# Shaping a nanobody against a bacterial thioesterase domain

The target is a thioesterase domain-containing protein from Betaproteobacteria, and the sequence used here may represent just one domain of it. The site combines a largely nonpolar patch of helix and strand with neighbouring loops, including the chain's C-terminal tail.

Target sequence: MGLPHELGVRLRALAPQKVVAELRVKSAHLNRNRRVGGGVLMALADVMGAAGAIANRPLGFRGGTLESKTNFFAAGTGPVLIAVSVPLHIGRTTSVWQTTIRNKGGRVVAIVTQTQMSLPPSLRSNGADSE

Starting nanobody: QVQLVESGGGLVQAGGSLRLSCAASGFTGSIDEMAWYRQAPGKEREWVAAIYIMFNYAKYADSVKGRFTISRDNAKNTVYLQMNSLKPEDTAVYYCYVRSGRDYWGQGTQVTVSA

Here is the predicted structure of the unmutated complex.
Amino acid sequence: MGLPHELGVRLRALAPQKVVAELRVKSAHLNRNRRVGGGVLMALADVMGAAGAIANRPLGFRGGTLESKTNFFAAGTGPVLIAVSVPLHIGRTTSVWQTTIRNKGGRVVAIVTQTQMSLPPSLRSNGADSE
Amino acid sequence: QVQLVESGGGLVQAGGSLRLSCAASGFTGSIDEMAWYRQAPGKEREWVAAIYIMFNYAKYADSVKGRFTISRDNAKNTVYLQMNSLKPEDTAVYYCYVRSGRDYWGQGTQVTVSA
Repeated sequence: MGLPHELGVRLRALAPQKVVAELRVKSAHLNRNRRVGGGVLMALADVMGAAGAIANRPLGFRGGTLESKTNFFAAGTGPVLIAVSVPLHIGRTTSVWQTTIRNKGGRVVAIVTQTQMSLPPSLRSNGADSE
Repeated sequence: QVQLVESGGGLVQAGGSLRLSCAASGFTGSIDEMAWYRQAPGKEREWVAAIYIMFNYAKYADSVKGRFTISRDNAKNTVYLQMNSLKPEDTAVYYCYVRSGRDYWGQGTQVTVSA
């Protein structure tokens, strides 16, 4: 049920100014060249940006990813990838997060920049339950 | 059909405790967030506590931090609010909230804290 758990993400730190996680590489993550697929790297980064945004977003606000751009630099290989996300901007309605994903030895696999939206809660409606 | 059923409200003296429960059923997609809001007469509904399912991460309003604890039972899709050291200003209707693609609200349970 939790995407980070199902994906194999172990969250090591979640704080307003820094998110750190490890991705445990599984065979299902690998492409035909036995390297972590680009889609998996993008999913990992989305988890990271969402976490950072949640740590900074006012209580009751909700959000989502507005934009995400990934540059891929090297093959992701096991046994783990290390992701670190830091804020580039924290504003009232948006925050911008840069996630750097590295192999265990420190080589940069990908860098992701994401814009996360912060939206006021929908507080009241008799019809808000469904539909 | 999505249903949110709150229980556990009631009348309690200041300094007392209550435990609210919200049983969530009928969801076909993943649940992103489970939370409690409250609304006192004549006031805006305010956020009390939330648990973000993806991160197993709980946040609290400053006014309840240290006194209230949000938790959940994954097997039952039930969220709880343990309210300790209750004060008269905690008197409100407490609403269960779930986000799963859309916003879902319970009908509310009254909590009244007498001086």

All structures and binding effects described here are computed, not measured. Numbering runs sequentially along each chain and follows no antibody scheme.

At the start, the nanobody's CDR2 loop lays Y52, F55 and Y57 against target I54, while K59 hydrogen bonds to the target backbone. In CDR3, D103 forms a salt bridge with target R62. Each round makes replacements in the nanobody and is compared with the parent sequence, the best design so far.

## Round 1: M to E at position 54, G to S at position 101

What follows from an acid in CDR2 and a small polar side chain in CDR3? Predicted binding is improved, and both replacements enter the parent sequence. E54 rests against target P4, as the methionine did, and position 101 has no steady contact before or after. These contacts neither explain the gain nor show which replacement supplies it.

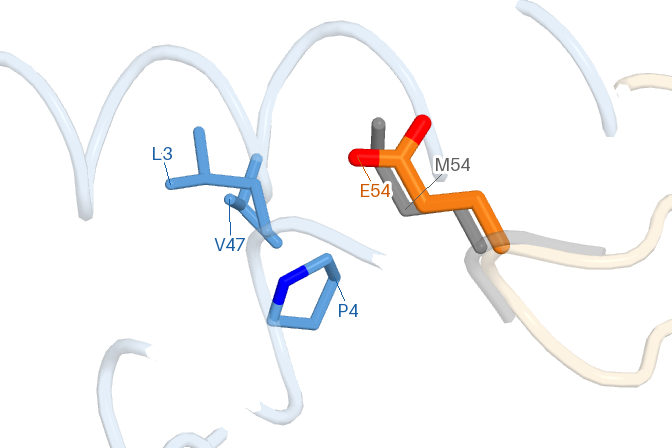
M to E at position 54 near target L3, P4 and V47, with the old side chain gray, the new one orange and target residues blue. The close-ups each come from a single predicted structure, whose polar contacts are dashed; the text follows the consensus of the predictions, so the two can differ.

## Round 2: Y to F at position 57, R to D at position 99

What if CDR2 loses a hydroxyl and CDR3 reverses a charge? The pair is predicted to be severely damaging and is dropped. Y57 lay against target L14, I54 and A55, and R99 touched the like-charged target R62. An acid might seem a better partner for that arginine, yet the variant has no reliably modelled position on the target, and either replacement could be responsible.

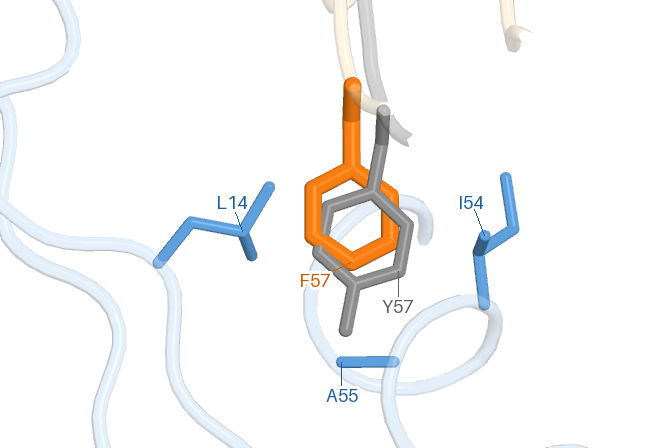
Y to F at position 57, beside target L14, I54 and A55.

## Round 3: F to M at position 55

How does a flexible nonpolar chain compare with a ring in CDR2? Predicted binding is sharply reduced, so F55 stays. Its ring covers target L11, V47, A50, A51 and I54, whereas methionine yields no dependable model of the complex. Since this replacement comes alone, it suggests that the patch needs a broad, rigid shape as well as hydrophobicity.

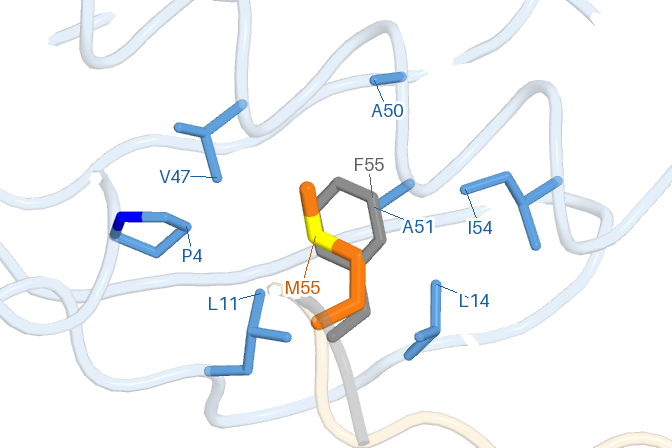
F to M at position 55, among target L11, V47, A50, A51 and I54.

## Round 4: D to N at position 103

What does removing a negative charge from CDR3 do? The variant is predicted to bind more tightly and becomes the parent sequence. Before the change, D103 no longer shows its starting salt bridge and only grazes target S122 and R124. N103 makes a backbone-to-backbone hydrogen bond with target D129, perhaps because a neutral residue approaches that acid more easily.

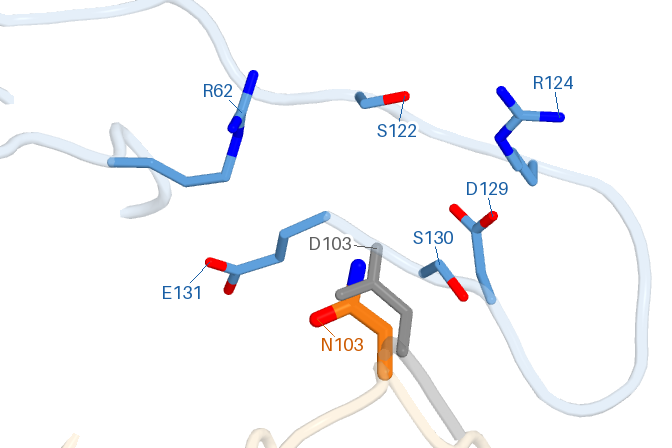
D to N at position 103, near target R62, S122, R124 and D129.

## Round 5: F to Y at position 55, K to F at position 59, R to F at position 102

How do three new aromatics fare across CDR2 and CDR3? The design is predicted to bind far more weakly and is set aside. No trustworthy arrangement emerges, so any explanation is tentative. Y55 brings a hydroxyl to a nonpolar patch, F59 cannot reproduce the lysine's hydrogen bonds to the backbone of target I54 and R57, and F102 replaces an arginine that touched target S130.

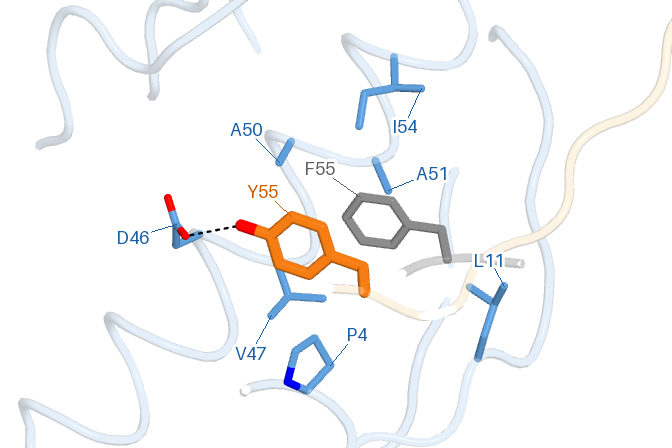
F to Y at position 55, among target L11, V47, A50, A51 and I54.

## Round 6: Y to E at position 52, K to Q at position 59, Y to H at position 104

What happens with these polar replacements in CDR2 and CDR3? Predicted binding is greatly reduced, and the parent sequence stands. E52 still touches target I54, but Q59 loses the lysine's backbone hydrogen bonds, and H104 gives up the tyrosine's contact with target A128. The nanobody shifts, gaining contacts at target L59 and G60 while its Y57 leaves target I54. The new contacts apparently cannot repay the losses.

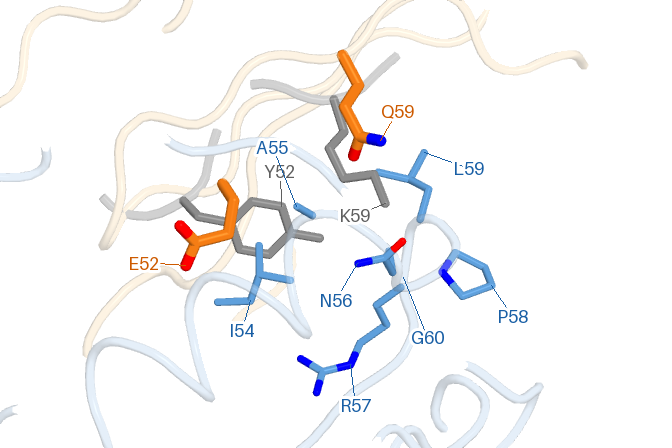
K to Q at position 59 and Y to E at position 52, near target I54, R57 and L59.

## Round 7: Y to H at position 57, Y to F at position 97, N to R at position 103

What comes of altering two rings and adding a positive charge? The combination is predicted to be highly damaging and is discarded, with no credible docking found. Y97 in CDR3 had no steady contact, so suspicion falls more naturally on the smaller, more polar H57 or on R103, which replaces the residue bonded to target D129.

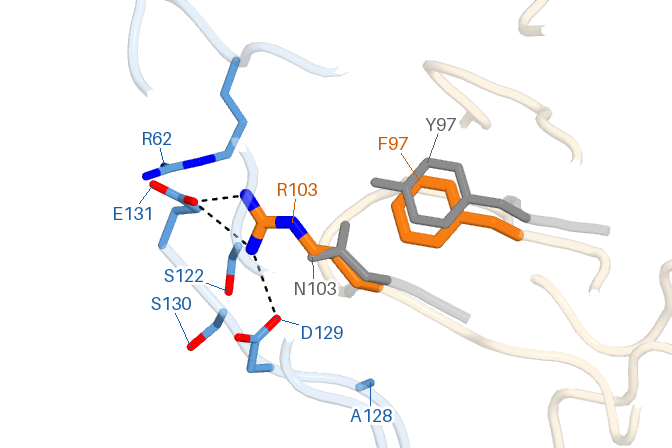
N to R at position 103 and Y to F at position 97, with target R62, S122 and D129.

## Round 8: Y to V at position 52, E to H at position 54, Y to N at position 57

How does CDR2 respond to three replacements at once? Predicted binding is much reduced, and none is kept. The complex cannot be modelled with confidence. E54 touched target P4, and both tyrosines touched target I54, so shrinking them together plausibly strips that isoleucine of much of its cover.

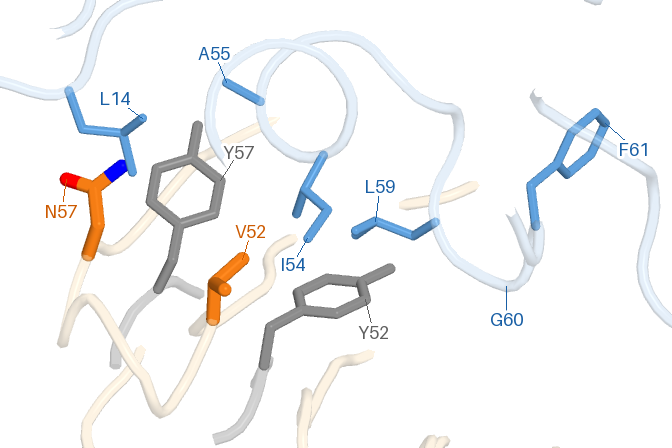
Y to N at position 57 and Y to V at position 52, around target L14, I54 and A55.

## Round 9: F to P at position 55, Y to N at position 97

What is the effect of proline in CDR2 with asparagine in CDR3? This variant is predicted to bind much more weakly and goes no further. Its placement is uncertain. Proline restricts the backbone and cannot span the patch that F55 covers, a likelier cause than losing Y97, which made no steady contact.

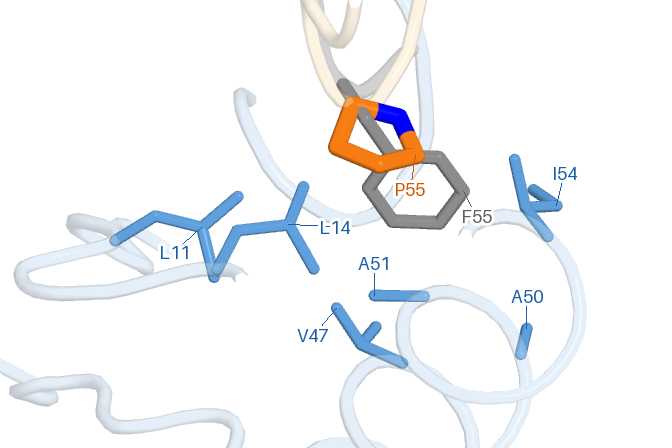
F to P at position 55, facing target L11, L14, A50, A51 and I54.

## Round 10: E to Y at position 54

What does a large ring do at this CDR2 position? It is predicted to be tolerated, with binding essentially unchanged, and the parent sequence retains E54. Y54 keeps the contact with target P4, adds target H5 and hydrogen bonds to the backbone of target V9. Meanwhile, nanobody Y57 loses target I54, which may cancel the benefit.

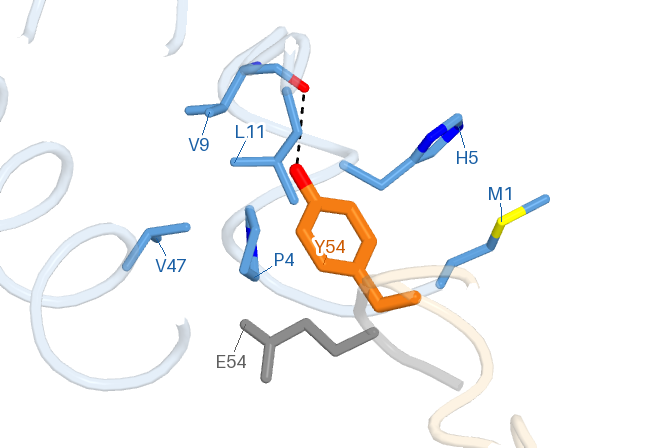
E to Y at position 54, near target P4, H5 and V9.

## Round 11: G to F at position 29, D to K at position 32, N to D at position 103

What if two CDR1 replacements accompany a return to aspartate in CDR3? The set is predicted to be advantageous, and all three are carried forward. Neither CDR1 position has a steady contact before or after. D103 trades the backbone bond with target D129 for a salt bridge with target R62, and framework W105 loses target G127. Given round 4, aspartate's value may depend on its surroundings, though its own share here is unknown.

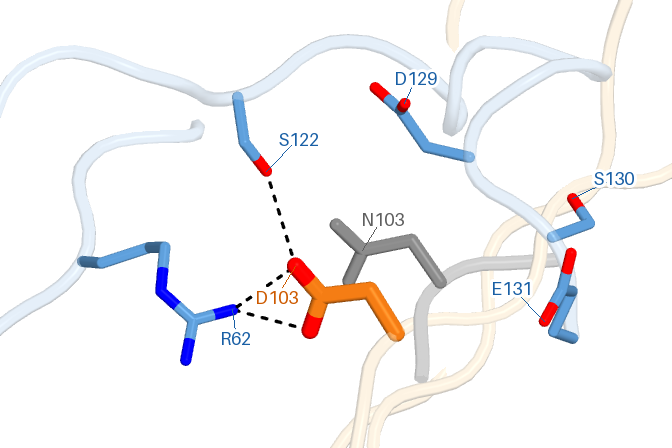
N to D at position 103, near target R62, S122 and D129.

## Round 12: Y to V at position 52, F to Y at position 55, D to Q at position 103

How do a smaller side chain, an added hydroxyl and a neutralized charge combine? Predicted binding is steeply reduced, so the parent sequence is kept. V52 still meets target I54, but Y55 lacks the contact with target A50, and Q103 loses the salt bridge. The nanobody also shifts, separating its Y57 from target I54. The cost may be spread across both loops.

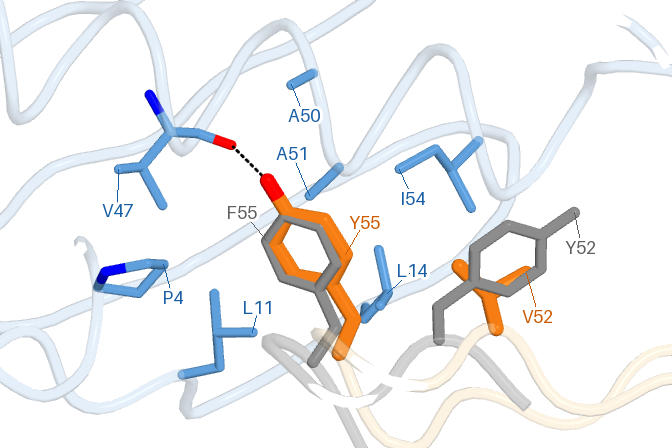
F to Y at position 55 and Y to V at position 52, with target L11, L14, A50 and I54.

## Round 13: Y to F at position 52, Y to F at position 57

What happens when two CDR2 rings shed only their hydroxyls? The pair is predicted to be strongly damaging and is not adopted. Both rings still touch target I54, but position 57 loses target A55, and framework R45 loses target L123. Nanobody F55 even gains target P4 and V47. Such modest changes do not readily explain so large a drop.

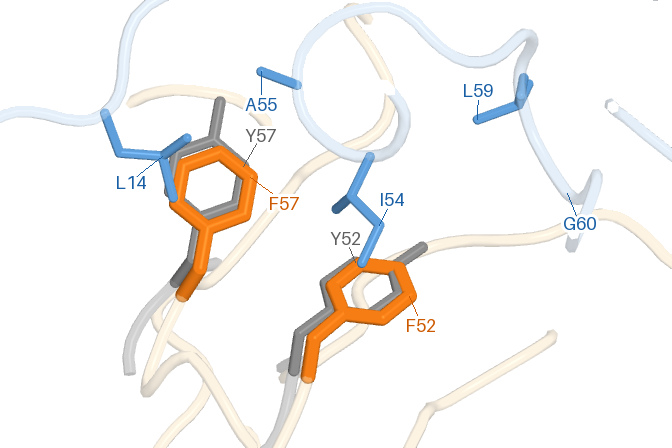
Y to F at positions 57 and 52, beside target L14, I54 and A55.

## Round 14: I to V at position 53, N to D at position 56, Y to W at position 104

What results from two small CDR2 replacements and a larger CDR3 ring? Predicted binding is improved, and all three join the parent sequence. Position 53 loses a faint touch on target M1, and position 56 remains without steady contact. W104 lies against target D129 and S130, where the tyrosine had no lasting partner. In the framework, Y95 gains target R124 while R45 loses target L123. The broader ring may help hold the target's tail, but it is not tested alone.

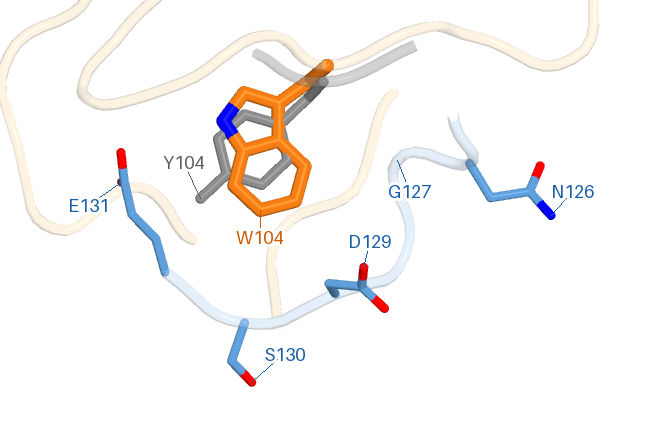
Y to W at position 104, beside target D129, S130 and E131.

## Round 15: Y to E at position 52, Y to L at position 57

How do an acid and a leucine compare with the CDR2 tyrosines? The design is predicted to bind far more weakly, and the tyrosines remain. E52 puts a charge against nonpolar target I54, while L57 keeps target I54 and A55 but misses L14. Nanobody D103 regains its salt bridge, yet framework contacts with target P121 and R124 vanish. Poorer CDR2 packing may unsettle the wider interface.

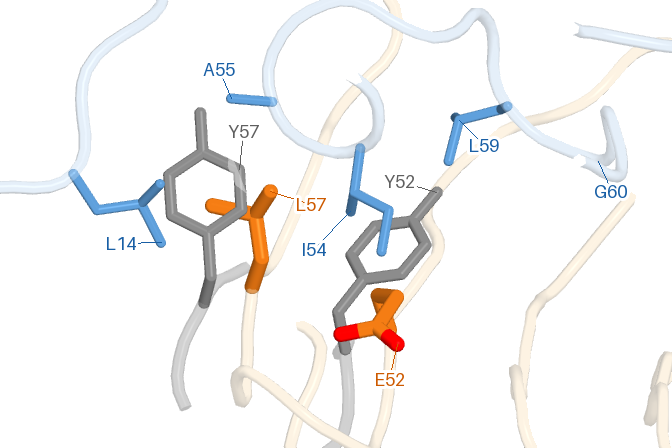
Y to L at position 57 and Y to E at position 52, around target L14, I54 and A55.

## Round 16: S to Y at position 30, Y to V at position 52, R to L at position 102

What does one replacement in each CDR bring? Predicted binding is heavily reduced, and all three are left behind. Y30 settles on target M1, and L102 on target G127 and D129, where their predecessors barely reached the target. V52 keeps target I54, but nanobody Y57 loses it, and framework contacts with target R124 disappear. Added contacts at the edges apparently do not offset these losses.

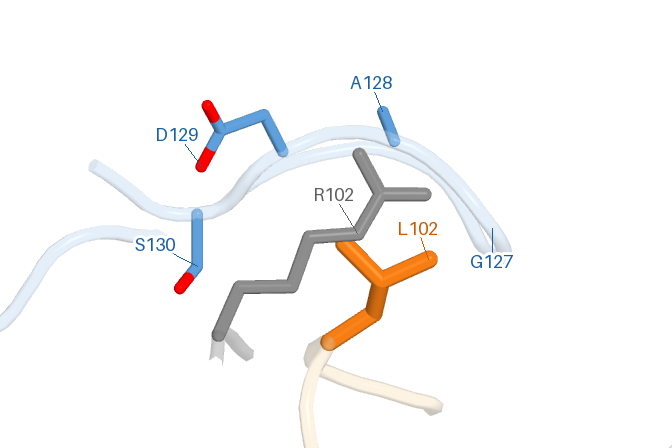
R to L at position 102, near target G127, A128, D129 and S130.

## Round 17: Y to R at position 57

How does a long, charged side chain fare at this CDR2 position? It is predicted to be very damaging, so Y57 stays. The tyrosine lies on target L14, I54 and A55, while arginine gives no convincing bound structure. That nonpolar surface probably offers little to compensate a charge.

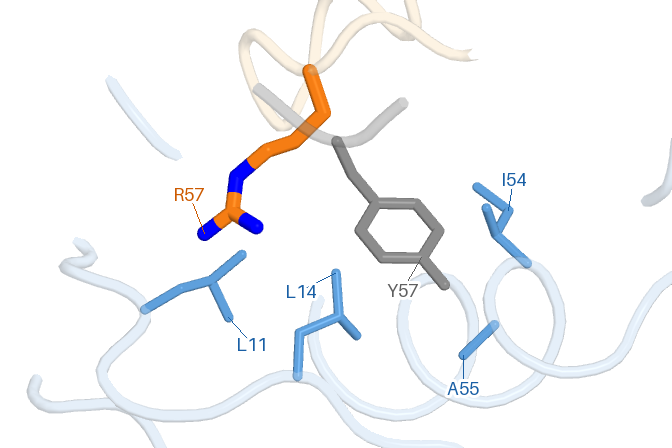
Y to R at position 57, near target L11, L14, I54 and A55.

## The resulting design

The best design comes from round 14. It is predicted to bind far more tightly than the start, with a confidently modelled interface. It carries F29, K32, V53, E54, D56, S101 and W104, with position 103 back at aspartate.

Final nanobody: QVQLVESGGGLVQAGGSLRLSCAASGFTFSIKEMAWYRQAPGKEREWVAAIYVEFDYAKYADSVKGRFTISRDNAKNTVYLQMNSLKPEDTAVYYCYVRSSRDWWGQGTQVTVSA

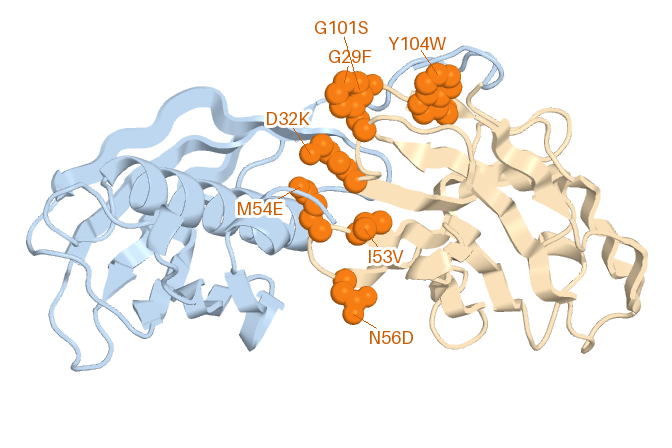
The whole final complex, with the target pale blue, the nanobody pale orange and side chains that differ from the start as orange spheres.

## What this target wants from a binder

The predictions favor an aromatic CDR2 over the target's nonpolar patch. Nanobody F55 covers target L11, L14, V47, A50, A51 and I54, flanked by Y52 and Y57, while K59 bonds to the backbone of target I54 and R57. Single replacements support phenylalanine at 55 and tyrosine at 57; the case for Y52 and K59 rests on combinations. Position 54 accepts either glutamate or tyrosine.

They also favor a hold on the target's tail. In the final model, nanobody W104 lies on target D129 and S130, and framework W105 on target S122 through S125. Small polar S100 and S101 hydrogen bond to target E131, which F29 also touches. Position 103 suits aspartate or asparagine depending on context, with D103 here bonding to target S122.

Avoid shrinking or charging the CDR2 aromatics, and be wary even of exchanging tyrosine and phenylalanine. Every variant altering position 52, 55, 57 or 59 is predicted to bind far more weakly, even when it gains contacts elsewhere.